Designing a minibinder against MraZ

A phenylalanine on a helix of MraZ, the transcriptional regulator from Symbiobacterium thermophilum, lay at the heart of this site, among other hydrophobic side chains and a rim of charged ones. All structures and outcomes here were in silico predictions of binding, with nothing measured.

Target sequence: MGEFQHAIDAKGRLIIPAKLREGLGERFIATKGLDRCLFVFPLAEFEAVSQKLRGLGMSSSAARAFNRLFFSGATECELDPQGRILLPANLREYAGIQKDCVIVGVENRVEIWAAERWAEYSEEAGELYTEIAEKLGF

Starting binder, 82 residues: SSYYEEALRFNLRRLRRIRRRLRRRPPRDKEEREDVEARALNAVMIVLLLAPRVPGTEEDQRLLAEIIEVYVEIMFILRRQQ

Computed backbone of the complex, before any changes:
Amino acid sequence: MGEFQHAIDAKGRLIIPAKLREGLGERFIATKGLDRCLFVFPLAEFEAVSQKLRGLGMSSSAARAFNRLFFSGATECELDPQGRILLPANLREYAGIQKDCVIVGVENRVEIWAAERWAEYSEEAGELYTEIAEKLGF
Amino acid sequence: SSYYEEALRFNLRRLRRIRRRLRRRPPRDKEEREDVEARALNAVMIVLLLAPRVPGTEEDQRLLAEIIEVYVEIMFILRRQQ
């Protein structure tokens, strides 16, 4: 996994670290993530959703509604020959991304953060861990 | 599996809490609406990524179906408020 720092370019393109590309494949989905970051998933995982739903005792109408709503919140991305993706303006606005990004590999996804928000989150999380450890007697 | 079932129950509770809150008060602005949407999507994504490729137990399938229904309901509530 890992933590990587890259800047978006003037056109909104961001290098995806080579170490993370194998897990994502060449096509993937970017969504609005928790804590005002972006979540990135392999496209194949999104496309498998329809098959998982067919085994449930749900109506075709409910399954179709879910597919439309679920996928409407996602943006398909693919790597260009230089290993970059284009981050649409609406996703950059949501995440507060202007230039410097931190790209983090997490168990089942990649996260893209504005560098300033990642620094704030990391400091806040570290303080919380210390507080919890002290209260639990660790 | 017990890990998958725990994820189903946990995320169903998250979605039910979101739905209950939306029924009491709509989001105040676009930013809050987007936060609610992201939380609902995340709850569903977690269980879908953990779902086994073969069908789970009847209880697992029932829990997943309910998760899907609650998510759809949340999204319709949010769309009606625009």

The binder met the target through its second and third helices. Each candidate was made from the incumbent, the best design so far, and compared with it. Substitutions always refer to the binder.

The first candidate was N42H+Y71M. In helix 2, N42 had rested against target L34, and in helix 3, Y71 against target F66. It was predicted to bind worse. No reliable pose emerged, so neither substitution could be singled out.

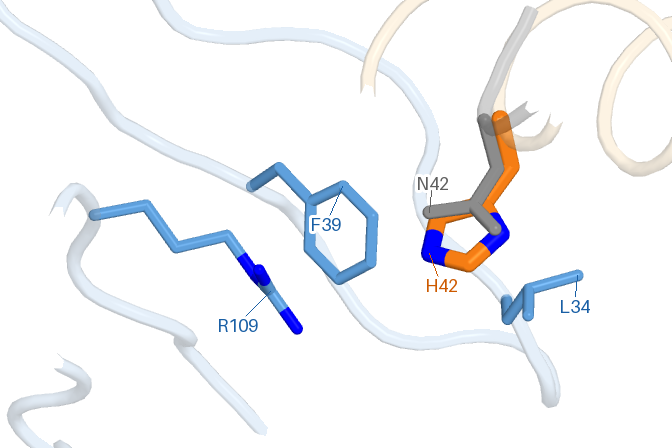
N42H near target L34, F39 and R109, with the old side chain in gray, the new one in orange and target residues in blue. Here and below, any dashes link polar atoms that lie close in one sampled model; the description keeps to bonds found in a majority of the models.

D35E+N42D+L49A changed three helix 2 residues. Binder D35 had formed a salt bridge with target R36, N42 had touched target L34, and L49 had lain against target F41, E45 and N108. Predicted binding was worse. Although D42 gained a hydrogen bond to the backbone of target D35, E35 hardly reached target R36 and A49 only grazed target R109. Losing the salt bridge and the leucine's bulk may have outweighed the new bond.

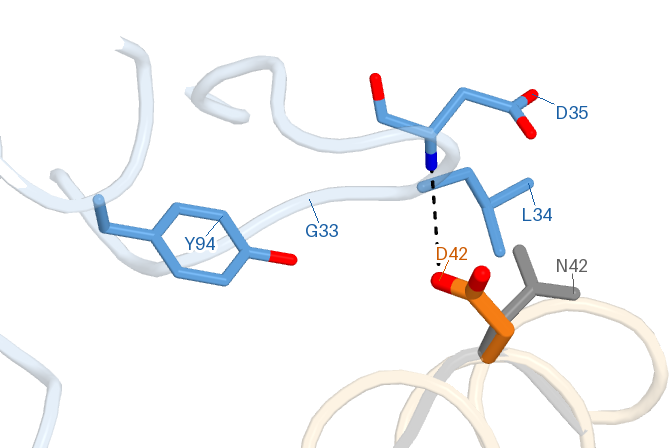
N42D near target G33, L34, D35 and Y94, with the old binder superposed on the new pose.

L49K+I68W replaced that same leucine along with I68 in helix 3, which had sat among target L53, M58 and F66. This candidate was predicted to bind far worse and had no dependable pose. A charge beside the target's aromatic surface or an oversized ring at position 68 could have been responsible.

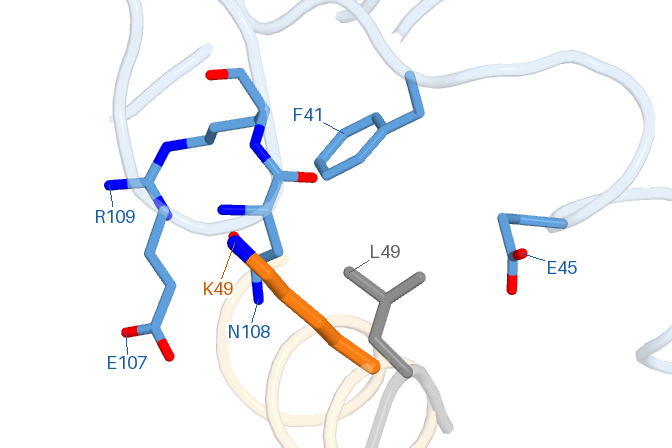
L49K near target F41, E45, N108 and R109, with the variant superposed on the earlier design's pose.

In A38Q+N42M+A65L, the old A38 of helix 2 had skimmed target K32, G33, L34 and Y94, N42 had met target L34, and binder A65 in helix 3 had met target M58. The prediction was for far worse binding. All three side chains grew, so crowding was possible, but there was no trustworthy pose to show where.

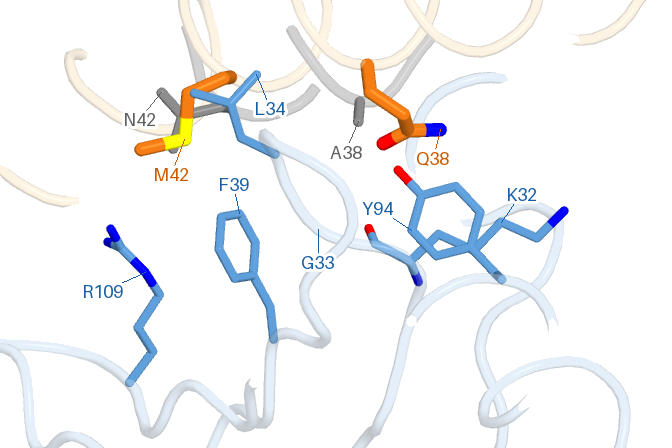
A38Q+N42M near target K32, G33, L34, F39 and Y94.

L41F altered a helix 2 leucine that had contacted target T31 and F70. It was predicted to bind better and became the incumbent. The phenylalanine kept both partners and added target F46, while binder L48 lost target F66 and L49 lost target N108. The broader ring probably covered the hydrophobic surface beside target F70 more fully.

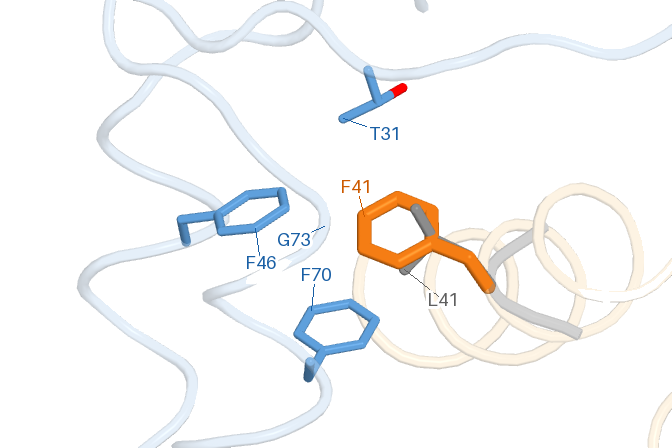
L41F near target T31, F46, F70 and G73.

D35M+Y71N+V72I changed the binder aspartate paired with target R36 and two helix 3 residues. In the incumbent, Y71 had covered target F66, L69 and F70, and V72 had touched target A65, F66 and L69. Binding was predicted to be far worse, and the pose was uncertain. Removing a salt bridge and putting a small polar group on a hydrophobic patch were both plausible costs.

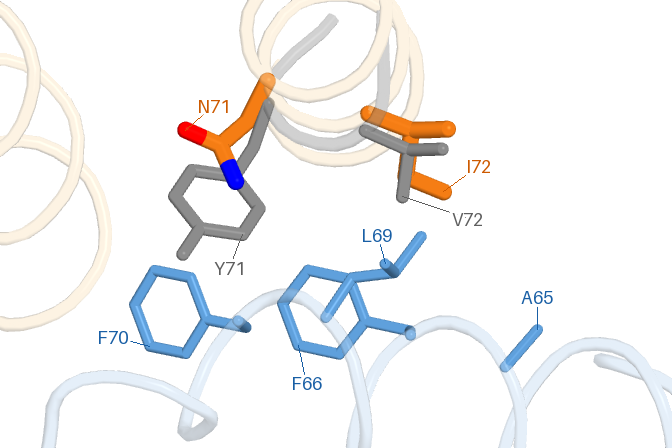
Y71N+V72I near target A65, F66, L69 and F70.

N42D+Y71F started from an N42 that had hydrogen-bonded to the backbone of target K32 and touched target F39, and a Y71 lying on target F66, L69 and F70. Predicted to bind better, it took over as incumbent. Binder F71 kept the same three partners without the hydroxyl, which may have suited that nonpolar patch. D42 rested on target L34 and hydrogen-bonded to the backbone of target D35, despite the nearby like charge. Binder E34 lost its salt bridges to target K32 and R36, suggesting that these were dispensable. Credit could not be divided between the two substitutions.

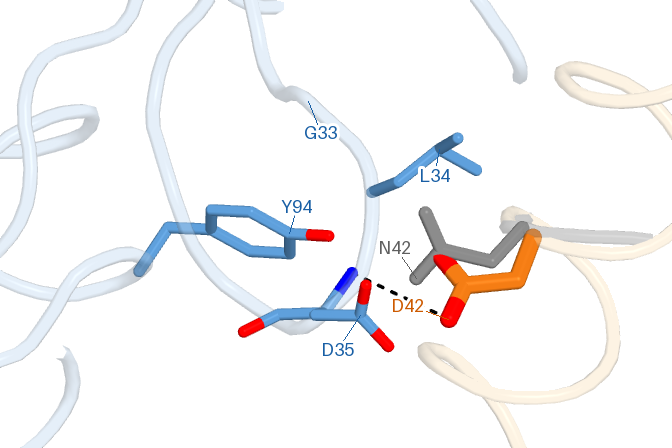
N42D beside target G33, L34, D35 and Y94, with the old binder overlaid on the new pose.

E34Y+D42Y replaced two helix 2 acids. E34 had made a backbone hydrogen bond with target R36, and D42 had its bond to the backbone of target D35. The pair was predicted to bind far worse. Y34 lay against target R36 and Y94, and Y42 against target L34 and F39, but both hydrogen bonds vanished and binder F41 came away from target K32 and G33. The bulky rings may have displaced the helix from this edge of the site.

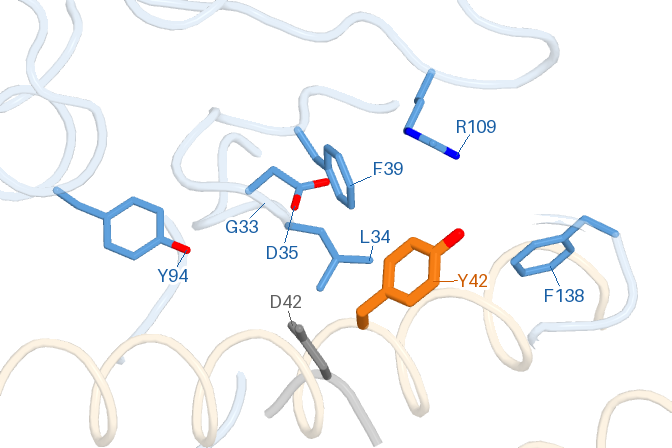
D42Y near target G33, L34, D35, F39 and Y94.

V44A shortened a helix 2 valine that had touched target F66 and F70. It was predicted to bind worse. Alanine still reached both rings, and binder L48 gained target F66, so the contacts alone did not explain the result. Most likely the smaller side chain filled the space less snugly.

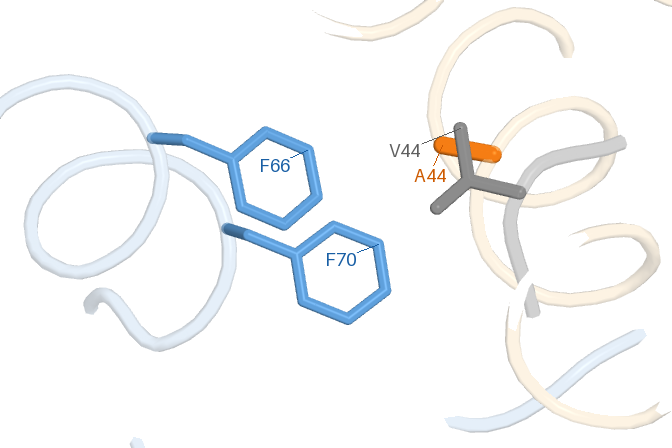
V44A beside target F66 and F70.

In F41W+A51M, binder F41 had lain on target K32, G33 and F70, and A51, in the loop after helix 2, on target K52. Predicted binding was about the same, and the incumbent stayed. W41 hydrogen-bonded to the backbone of target K32 and G33, and M51 still touched target K52. However, binder V44 and M45 both lost target F70, so gains and losses may have cancelled.

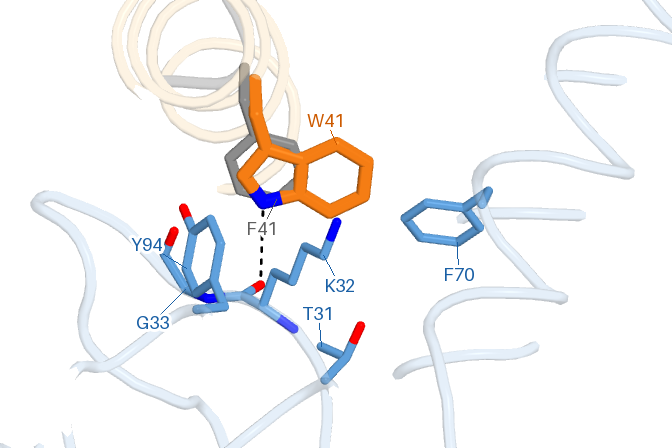
F41W near target T31, K32, G33, F70 and Y94.

F41E+A51Q changed the same two residues, the ring on target K32, G33 and F70 and the alanine on target K52. Worse binding was predicted. Q51 kept its partner, but E41 retained only target F70 and made no salt bridge with target K32. An acid was probably a poor cover for this aromatic surface.

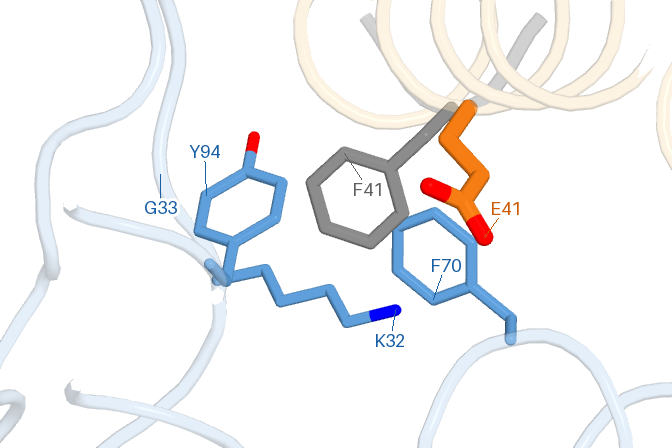
F41E near target K32, G33, F70 and Y94.

A38L+M45A involved two helix 2 residues: A38 had touched target R36, and M45 had spanned target L34, F39 and F70. The candidate was predicted to bind worse. L38 contacted target K32 and L34, while A45 kept only target F70. The methyl group probably left a hollow where methionine had been, though the larger residue at 38 could also have contributed.

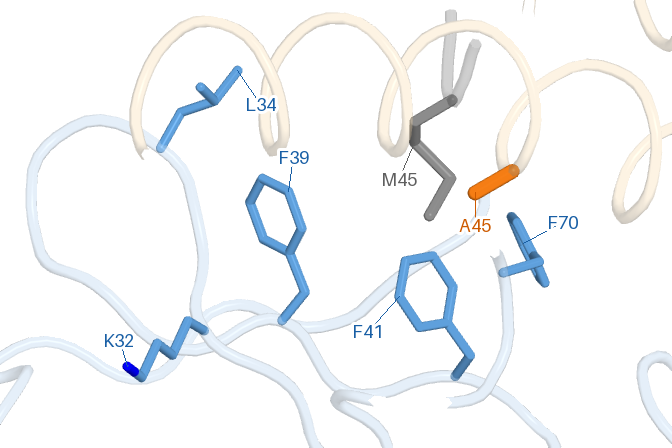
M45A near target K32, L34, F39, F41 and F70.

A65L+I68V changed neighbors on helix 3. Binder A65 had only brushed target L56 and M58, whereas I68 had contacted target L53, M58 and F66. This pair was predicted to bind better and was carried forward. L65 settled against target M58, and V68 kept target M58 and F66. Growing one side chain while trimming the other may have improved the fit around the methionine. A65L had also appeared in a much poorer candidate, so its effect alone remained unknown.

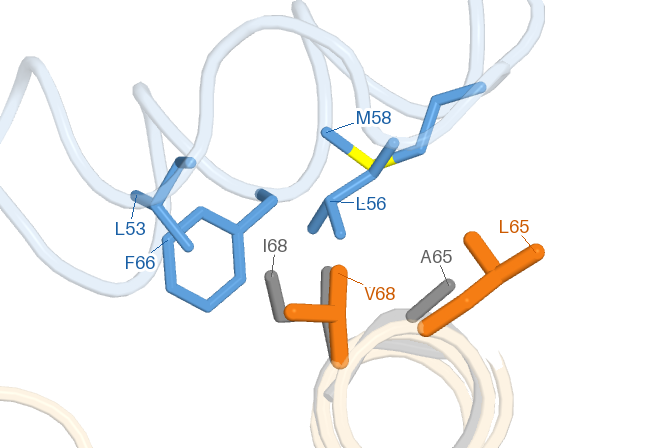
A65L+I68V near target L53, L56, M58 and F66.

R14K+R28K exchanged arginines in helix 1 and the following loop, neither of which had steadily touched the target. Predicted binding was essentially unchanged, and the incumbent was kept. The lysines preserved the charge and likewise made no lasting contact.

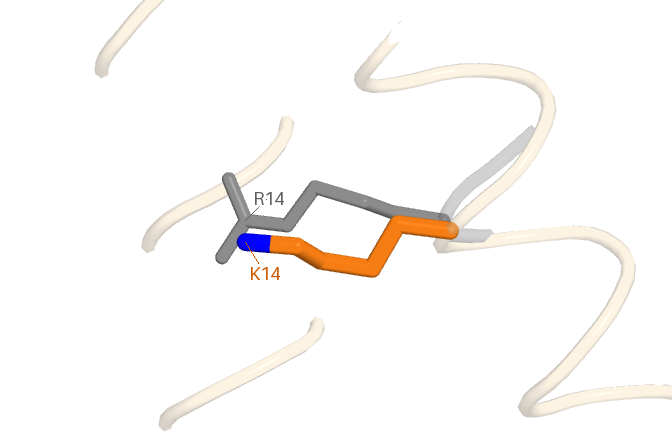
R14K, with no target residue close enough to be drawn.

F41L+F71Y restored two starting residues. Binder F41 had contacted target K32, G33 and F70, and binder F71 had covered target F66, L69 and F70. The reversion was predicted to bind worse. L41 held only target K32 and Y71 only target F66, so both had let go of target F70. Less coverage of that central ring was the likely cost.

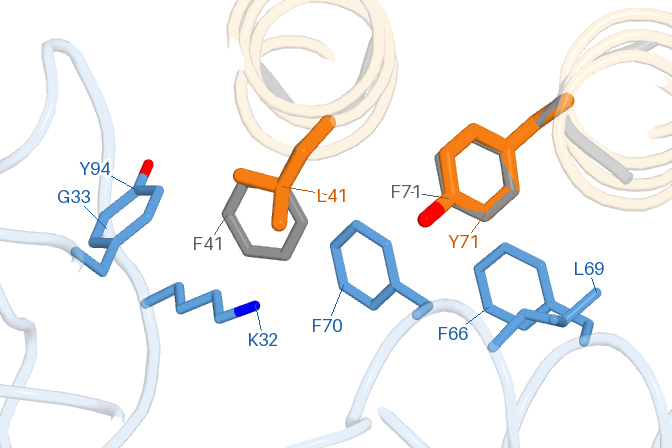
F41L+F71Y near target K32, G33, F66, L69, F70 and Y94.

In L49I+R53H, binder L49 had rested on target F39 and F41, and R53, in the loop after helix 2, had barely reached target A48. The prediction was far worse binding. I49 moved to target V49, F70 and F71, and H53 met target K52. Binder L48 lost target F70, and A51 lost its backbone hydrogen bond with target K52. The end of the helix appeared to have shifted, perhaps because isoleucine branches close to the backbone.

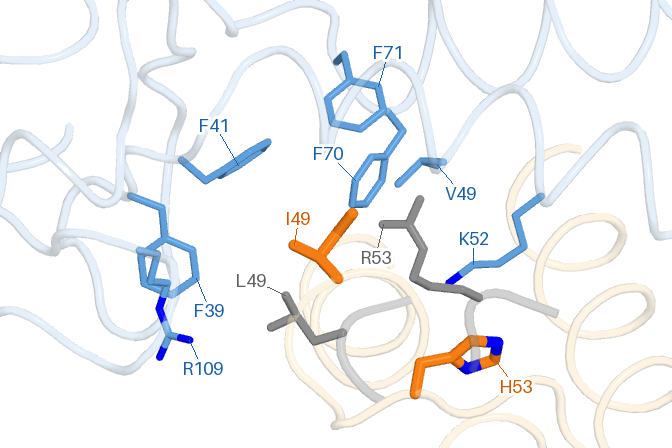
L49I+R53H near target F39, F41, V49, K52, F70 and F71.

Q61R+L65A+F76L lay entirely in helix 3. Q61 had grazed target G55 and L56, L65 had touched target M58, and F76 had contacted target A65 and L69. It was predicted to bind worse. R61 and the new A65 both met target L56, and L76 kept only target L69. Giving up the leucine's contact with target M58 was one plausible cause.

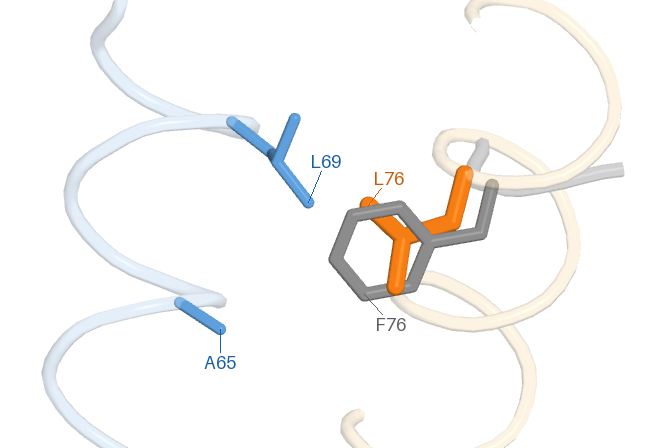
F76L beside target A65 and L69.

F41L+M45W+F76L spanned both helices. Binder F41 had lain on target K32, G33 and F70, M45 on target L34, F39 and F70, and F76 on target A65 and L69. It was predicted to bind better and became the incumbent. W45 spread across target G33, L34, F39, F41, F70 and F71 and hydrogen-bonded to the backbone of target K32. L41 touched target K32, F70 and Y94, L76 kept target L69, and binder E37 gained a salt bridge with target K32. Since F41L and F76L had each featured in poorer candidates, the tryptophan was the likeliest source of the gain, perhaps given room by the smaller residue at 41, though it was never tested alone.

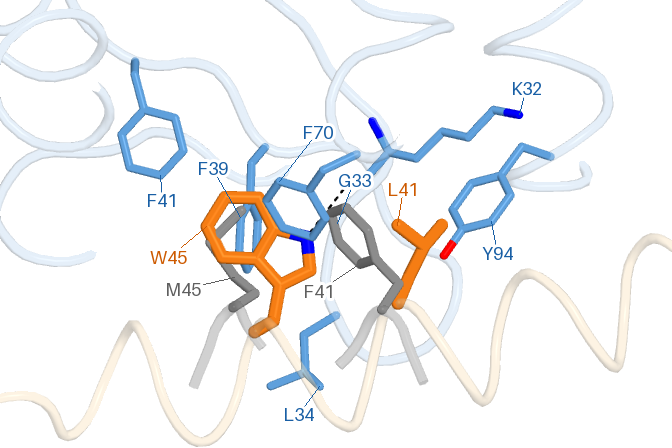
F41L+M45W near target K32, G33, L34, F39, F41, F70 and Y94.

That candidate was the best overall. It differed from the start by N42D+M45W+A65L+I68V+Y71F+F76L, had a confidently modelled interface and was predicted to bind far better.

Final binder: SSYYEEALRFNLRRLRRIRRRLRRRPPRDKEEREDVEARALDAVWIVLLLAPRVPGTEEDQRLLLEIVEVFVEIMLILRRQQ

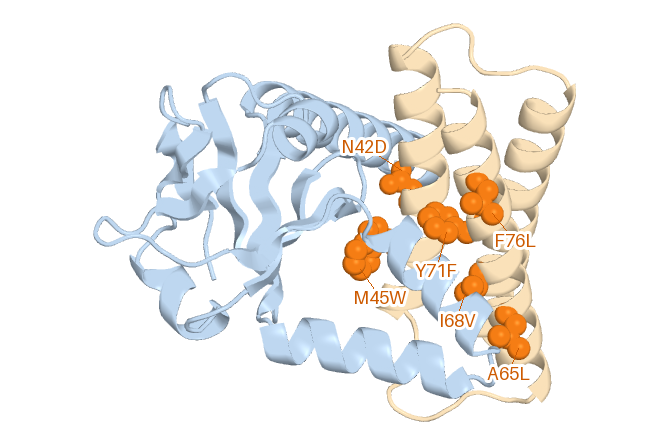
The final complex, with the target in pale blue, the binder in pale orange and side chains that differ from the start as orange spheres.

The predictions favored a close hydrophobic cover around target F70, supplied by binder positions 41, 44, 45, 48 and 71. They favored one large aromatic in helix 2, either phenylalanine at 41 or, in the best design, tryptophan at 45 with leucine at 41. Valine suited position 44, leucine 49, and phenylalanine 71, over target F66, L69 and F70. Leucine at 65 with valine at 68 suited target M58. At the polar edge, aspartate at 42 offered a short hydrogen-bonding side chain for the backbone of target D35.

The predictions disfavored alanine at 44. They also went against candidates with alanine at 45 or 49, charge at 41 or 49, isoleucine at 49, larger residues at 38 or 42, tryptophan at 68, or methionine or asparagine at 71, although each of these came with other substitutions.